# Tuning a nanobody against a DUF2251 protein

The target is a DUF2251 domain-containing protein from Bacteroidota, or possibly one domain of it.

Target sequence: MNNEVKLIIYTEEALHVGQTTSIDSEADNGNCVVFQDNGETGYFYAIDKVNEELVVLDALHIYNVKDVVNTDEQCLVKILWTEDHSIAILSINNYYHALFDFANHRGCSRTGFPEASKVWNNQTNRQLTDAVLDELFF

The binder is a nanobody of 116 residues, numbered sequentially rather than by an antibody scheme.

Starting sequence: QVQLVESGGGLVRTGGSLRLSCAASGSISRILLVKWYRQAPGLQREWIATIFSSDLADYASSVEGRFTGSRENEETVYLYLNNLEPEDTAVYYCEVLLGKNFPSYWGQGTQVTVSS

Computed backbone of the complex, before any changes:
Amino acid sequence: MNNEVKLIIYTEEALHVGQTTSIDSEADNGNCVVFQDNGETGYFYAIDKVNEELVVLDALHIYNVKDVVNTDEQCLVKILWTEDHSIAILSINNYYHALFDFANHRGCSRTGFPEASKVWNNQTNRQLTDAVLDELFF
Amino acid sequence: QVQLVESGGGLVRTGGSLRLSCAASGSISRILLVKWYRQAPGLQREWIATIFSSDLADYASSVEGRFTGSRENEETVYLYLNNLEPEDTAVYYCEVLLGKNFPSYWGQGTQVTVSS
């Protein structure tokens, strides 16, 4: 069966790890994500816009700046969405680091941290693996 | 124009408690979340908590069960530090994520010292 899910690049921006950067993307259905490097950590957030009141739905750890090698090199950040805008994916240098599945209230990252979303109350395994990507997109 | 001020640090004995505050002036009302970090002498800064609302938060395993975050109002968030240990000695920093254009601001830090 040919059930491939198409991914569409919405945002493509430069990143210097450890320099304060905020990159957001909003799909047509109002689902919103923000990647932020605050100088100490990189985080990916799922955000709901309700009557112009923003609510953070989930937060995923991406990296600790101190643990990243070659921070003087520019990285390429992309935020991609599935065609139906139910899933957002964070890519850094063409490597998928994290995703949010808004339909199933699921967030996954390569670090798997934090272990659960308090807002979405998702207690399942938060580790992003190639198997998870295969399940969702292939 | 946003000013972010941490306070509530100090000297306390092992087993004691402190309440740290993270207060924004300039009436920014749209704090999406507050993250707490700490930096012990000779170590790198580490994440310890993310406060979403007064009853929802994530904690690092090193502080879970002892530290509790809560939102006092639209401009002030607290971090309650209980059952403190000498290893908790550090400068504590808050960082707030704001809703408009998602900027982030750091406080200047507040010193916590736990004596045996």

The site on the target is largely a surface of strands, bearing V34, Y43, Y45, I47 and V56 beside the polar S22, D24, Q36 and T41. Loops contribute N38, E40, L54 and the stretch from F113 to K118.

All structures and outcomes here come from computer prediction, with no experiment to confirm them. Each mutant is built from and compared with the parent sequence, the best design up to that point.

## 1. N101S and S104G

Problem: What happens when two CDR3 side chains shrink, through N101S and S104G?

Solution: Predicted binding is greatly reduced. In the parent sequence, N101 only grazes target S22, and S104 grazes target Q36 and N38. The mutant cannot be placed reliably on the target, which such faint contacts do not explain. Glycine may loosen the loop.

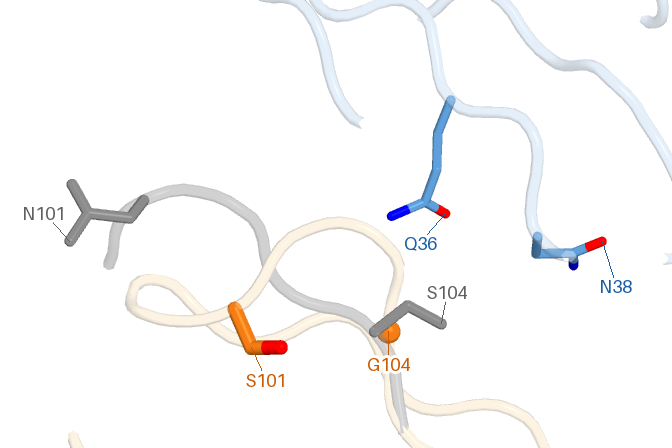
S104G and N101S overlaid on the earlier pose near target Q36 and N38, with old side chains gray, new ones orange and target residues blue. The close-ups each come from a single predicted structure, whose polar contacts are dashed; the description keeps to bonds found in a majority of the models.

## 2. L33P and S104L

Problem: How does L33P in CDR1 fare alongside S104L in CDR3?

Solution: The pair is predicted to be very harmful. L33 rests against target Y45 and V56, while S104 sits by polar residues. No dependable binding mode emerges. Proline could distort the backbone and leucine could suit its polar surroundings poorly, but their effects cannot be separated.

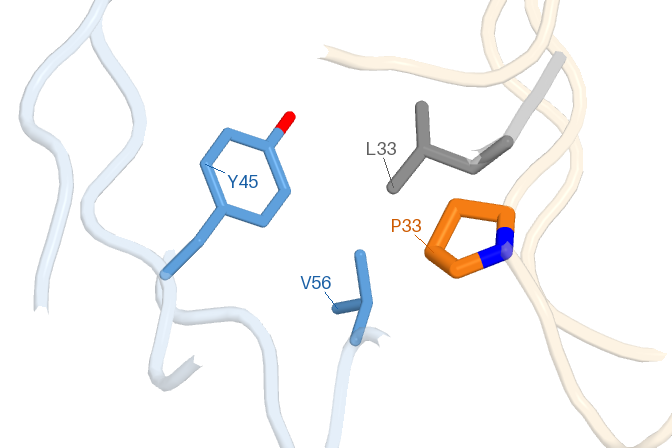
L33P beside target Y45 and V56.

## 3. L33F, L56R and F102S

Problem: What follows from changing every CDR, with L33F, L56R and F102S?

Solution: Predicted binding drops sharply, and the mutant's position is uncertain. F102 normally lies against target D24, C32, V34, I47 and L54, a mostly nonpolar patch that serine is too small to cover. Meanwhile, L33F adds bulk by target Y45, and L56R puts a charge where leucine meets target V119. Any of these could contribute.

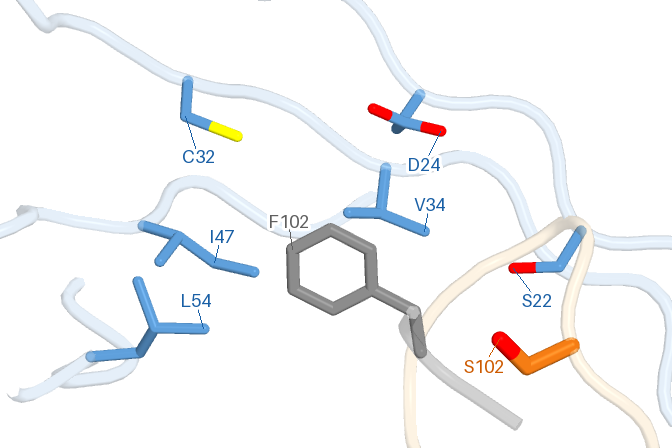
F102S overlaid on the earlier pose, among target S22, D24, C32, V34, I47 and L54.

## 4. L33A and S104N

Problem: What does L33A in CDR1 do when paired with S104N in CDR3?

Solution: Predicted binding is much reduced, with no trustworthy placement. Alanine probably cannot span target Y45 and V56 as leucine does. Asparagine keeps position 104 polar, though its extra size may also matter.

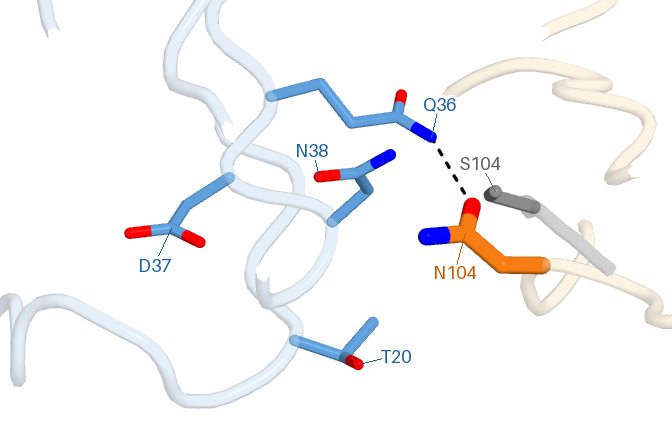
S104N near target T20, Q36, D37 and N38.

## 5. L32Y and D58S

Problem: How does the nanobody respond to L32Y in CDR1 and D58S in CDR2?

Solution: These replacements are predicted to do considerable harm. L32 leans on target L54 and V56, where tyrosine may be too large. D58 lies against target P114 and K118, and serine removes a negative charge near that lysine. The mutant's complex is too uncertain to test either idea.

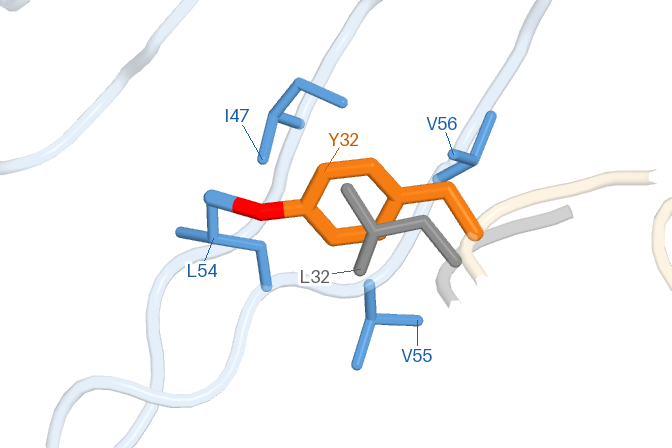
L32Y near target I47, L54, V55 and V56.

## 6. K35N, F52L and F102L

Problem: What comes of K35N in CDR1, F52L in CDR2 and F102L in CDR3?

Solution: Predicted binding falls steeply, and no credible arrangement is found. K35 hydrogen-bonds to target Y45, which the shorter asparagine may not reach. F52 covers target V56 and A59, and F102 covers the patch around target V34. Leucine stays hydrophobic but lacks their broad, flat rings.

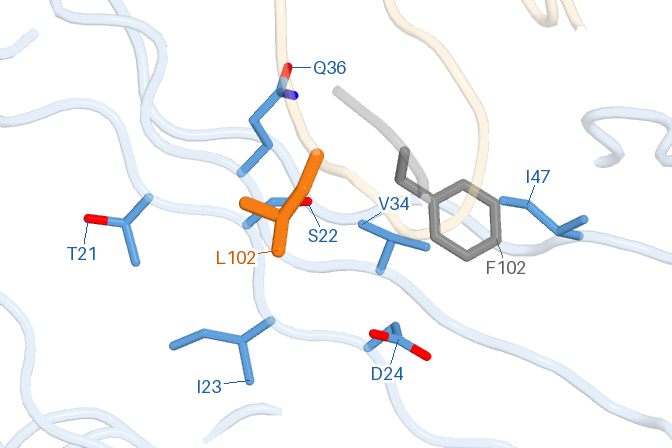
F102L overlaid on the earlier pose, near target S22, D24, V34, Q36 and I47.

## 7. K35Y and F102L

Problem: What if F102L comes with K35Y instead?

Solution: This mutant is also predicted to bind far more weakly, and its orientation is unresolved. Tyrosine can form hydrogen bonds, but its rigid ring may not reproduce lysine's approach to target Y45. Both F102L mutants also change K35, so neither position can be singled out.

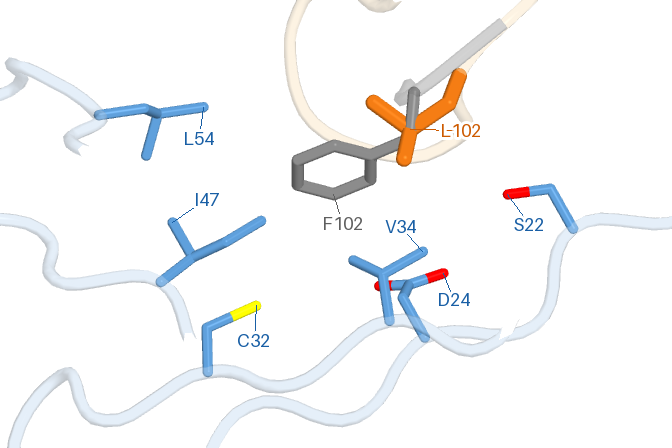
F102L among target S22, D24, C32, V34, I47 and L54.

## 8. L33Y, F52V and S104G

Problem: What is the effect of enlarging L33 and trimming F52 and S104, with L33Y, F52V and S104G?

Solution: The combination is predicted to be strongly harmful, leaving no reliable complex. L33 and F52 both touch target V56, so this mutant reshapes the hydrophobic cover from two sides. Smaller and larger residues at 33 have now fared poorly, suggesting a need for leucine's shape, though other replacements always accompany them.

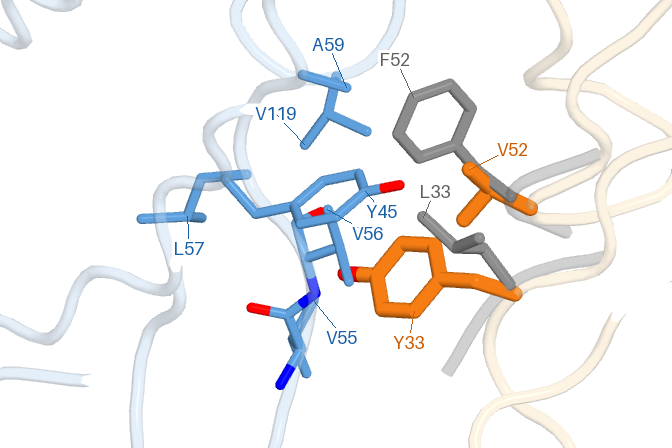
L33Y and F52V overlaid on the earlier pose, near target Y45, V56 and A59.

## 9. K35G, F52M and L97S

Problem: How do K35G in CDR1, F52M in CDR2 and L97S in CDR3 work together?

Solution: Predicted binding is reduced by a wide margin, and the mutant docks unconvincingly. K35 and L97 both engage target Y45. Glycine has no side chain to hydrogen-bond with it, and serine offers its ring little nonpolar surface. Flexible methionine may also cover target V56 and A59 less well.

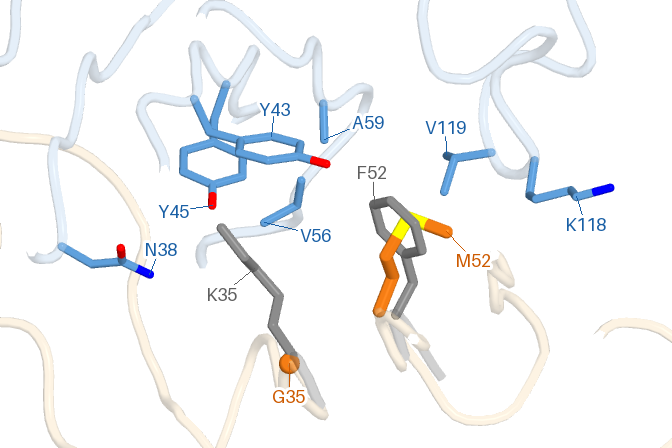
F52M and K35G overlaid on the earlier pose, near target Y43, Y45, V56 and A59.

## 10. L32Y, L56F and S104I

Problem: What happens with a larger side chain in each CDR, through L32Y, L56F and S104I?

Solution: A large loss of binding is predicted, without a dependable placement. The original residues sit by target L54 and V56, V119, and Q36 and N38, respectively. Crowding is plausible, but remains an inference.

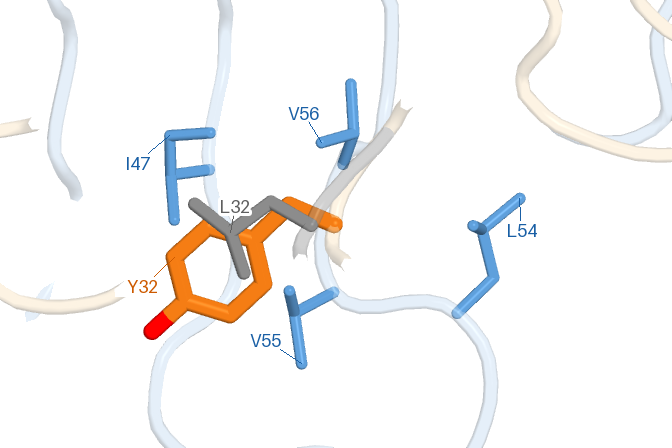
L32Y alongside target I47, L54, V55 and V56.

## 11. L56A, G99A and N101G

Problem: What do L56A in CDR2 and G99A and N101G in CDR3 bring?

Solution: Predicted binding is improved, and this mutant becomes the parent sequence. A56 still reaches target V119, while positions 99 and 101 continue to brush target L54 and S22. Elsewhere, the nanobody's R30 gains a hydrogen bond to the backbone of target L54. Its Y37 loses hydrogen bonds to target N38 and T41, and its Q44 leaves target K66. This trade does not clearly explain the gain, although a subtle change in loop shape might.

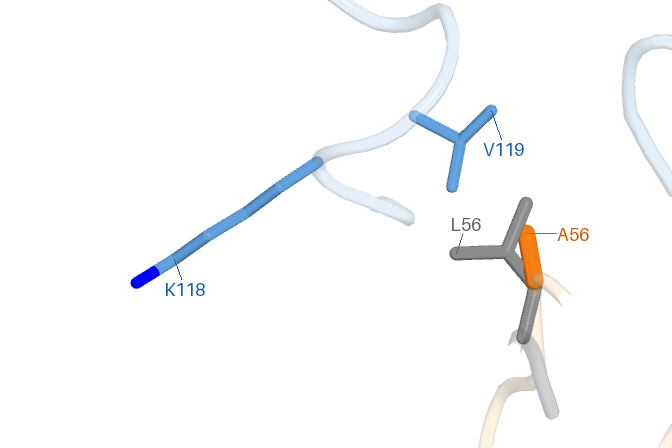
L56A near target K118 and V119.

## 12. I28S, S54I and P103R

Problem: How does the new parent sequence take I28S in CDR1, S54I in CDR2 and P103R in CDR3?

Solution: Predicted binding is greatly reduced. Position 28 stays clear of the target either way. I54 finds target V55 and V119, which serine does not consistently reach, and Q44 regains target K66. R103 skims target Q36, whereas proline also skims S22. These contacts leave the loss unexplained; I28 or S54 may support the shape of its own loop.

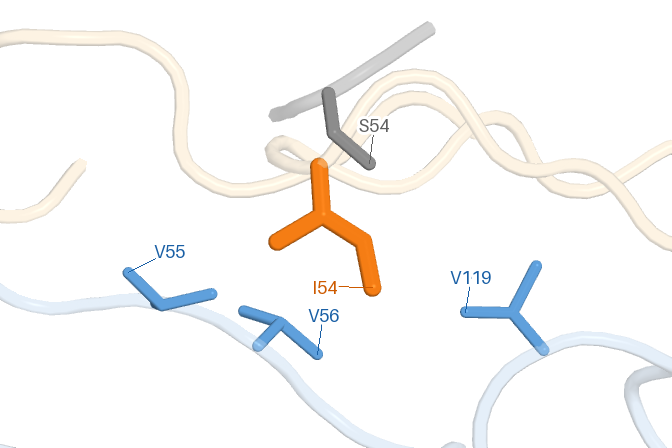
S54I near target V55, V56 and V119.

## 13. E95T and P103R

Problem: What happens when P103R is paired with E95T, also in CDR3?

Solution: The pair is predicted to be helpful, and both replacements join the parent sequence. T95 gives up glutamate's hydrogen bond to target N38, and R103 has no lasting contact. However, the nanobody's Y37 recovers its hydrogen bonds to target N38 and T41 and settles against E40. Its L32, W47 and A56 lose contact with target V56, P114 and V119, respectively.

Smaller, neutral threonine may give Y37 room and remove a negative charge near target E40, though neither replacement is tested alone. P103R is evidently compatible with a predicted gain, which casts suspicion on its partners in mutant 12.

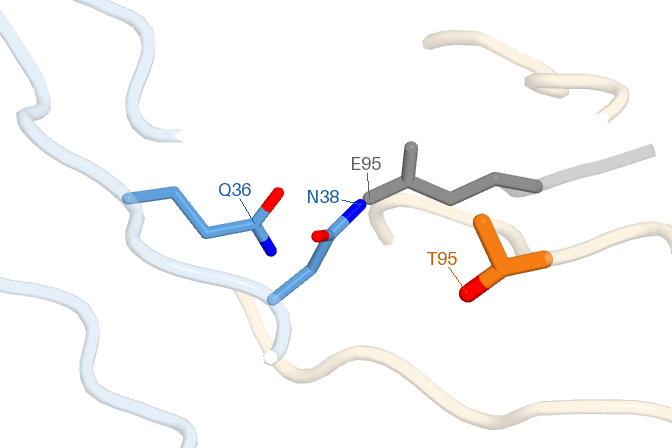
E95T near target Q36 and N38.

## 14. A57R, R103E and S104E

Problem: What is the result of A57R in CDR2 with R103E and S104E in CDR3?

Solution: Predicted binding is far weaker. Position 57 moves from grazing target K118 to grazing P114 and E115, and 103 remains out of contact. E104 adds a hydrogen bond to target N38, and L32 and W47 pick up contacts. But the nanobody's R45 loses its salt bridge to target E40, F52 leaves target V56, and Q44 leaves target K66. Extra negative charge may be unwelcome on a face that carries target D24 and E40.

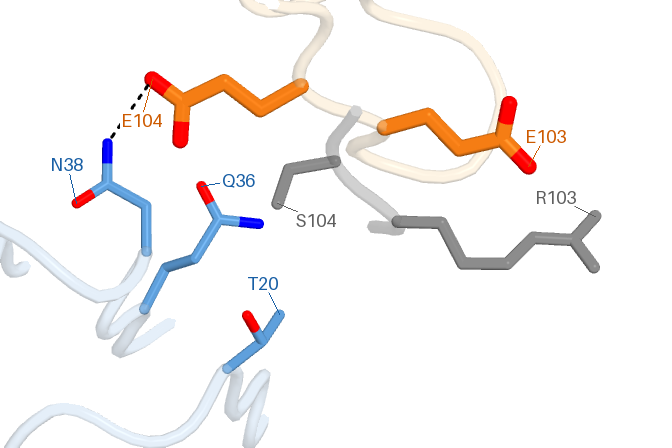
S104E and R103E near target T20, Q36 and N38.

## 15. L32V, S54I and T95E

Problem: How do L32V in CDR1, S54I in CDR2 and the reversion T95E in CDR3 play out?

Solution: Together they are predicted to be very harmful. The nanobody shifts, with V32 touching target V56 instead of L54, and position 54 making no persistent contact before or after. E95 restores its hydrogen bond to target N38, and K35 and W47 find new partners. However, L33 leaves target Y45 and Y37 lets go of target T41, losses that probably outweigh the gains.

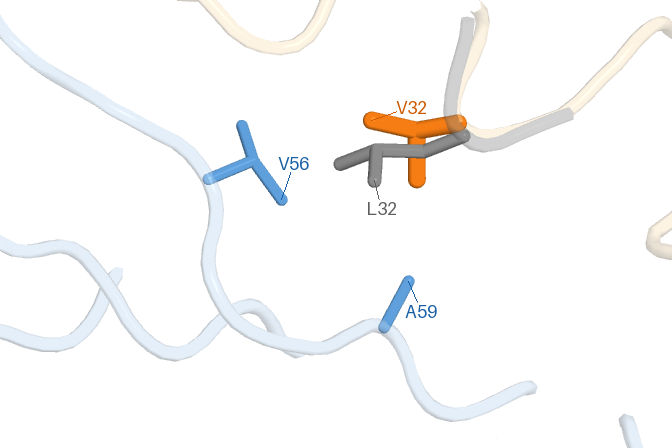
L32V near target V56 and A59, with the old binder overlaid on the new pose.

## What the target wants

Mutant 13 is the best overall, carrying L56A, E95T, G99A, N101G and P103R. It is predicted to bind far better than the starting sequence, through a confidently modelled interface.

Final sequence: QVQLVESGGGLVRTGGSLRLSCAASGSISRILLVKWYRQAPGLQREWIATIFSSDAADYASSVEGRFTGSRENEETVYLYLNNLEPEDTAVYYCTVLLAKGFRSYWGQGTQVTVSS

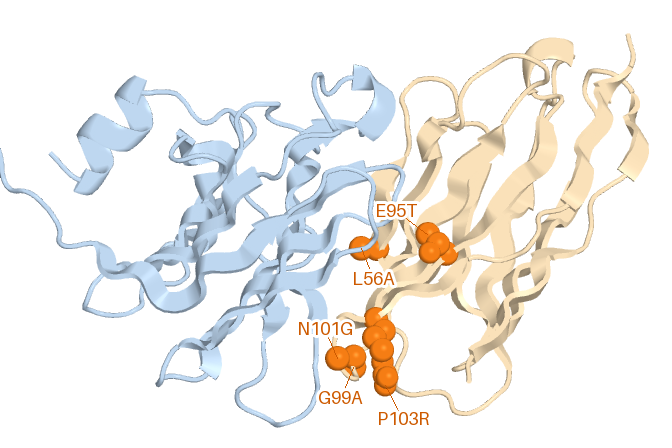
The final complex, with the target pale blue, the binder pale orange and side chains that differ from the start as orange spheres.

The predictions favor keeping the hydrophobic contacts as they are: leucine at 32 against target L54, leucines at 33 and 97 against target Y45, and phenylalanine at 52 over target V56 and A59. Position 102 appears to need phenylalanine too, its ring against target D24, V34 and I47 and its backbone hydrogen-bonded to target S22.

Polar support comes from the nanobody's K35 at target Y45 and D58 by target K118. The framework matters as well: Y37 hydrogen-bonds to target N38 and T41, R45 pairs with target E40, W47 meets target F113, and W106 bonds to the backbone of target N38.

The predicted gains come at the margins, with small residues at 56, 95, 99 and 101 and arginine at 103. Since every mutant combines replacements, these preferences remain inferences. The predictions argue against resizing the main hydrophobic residues, replacing K35 or S104, placing isoleucine at 54, or adding acidic residues to CDR3. Even a new hydrogen bond to target N38 can accompany a large predicted loss when established contacts give way.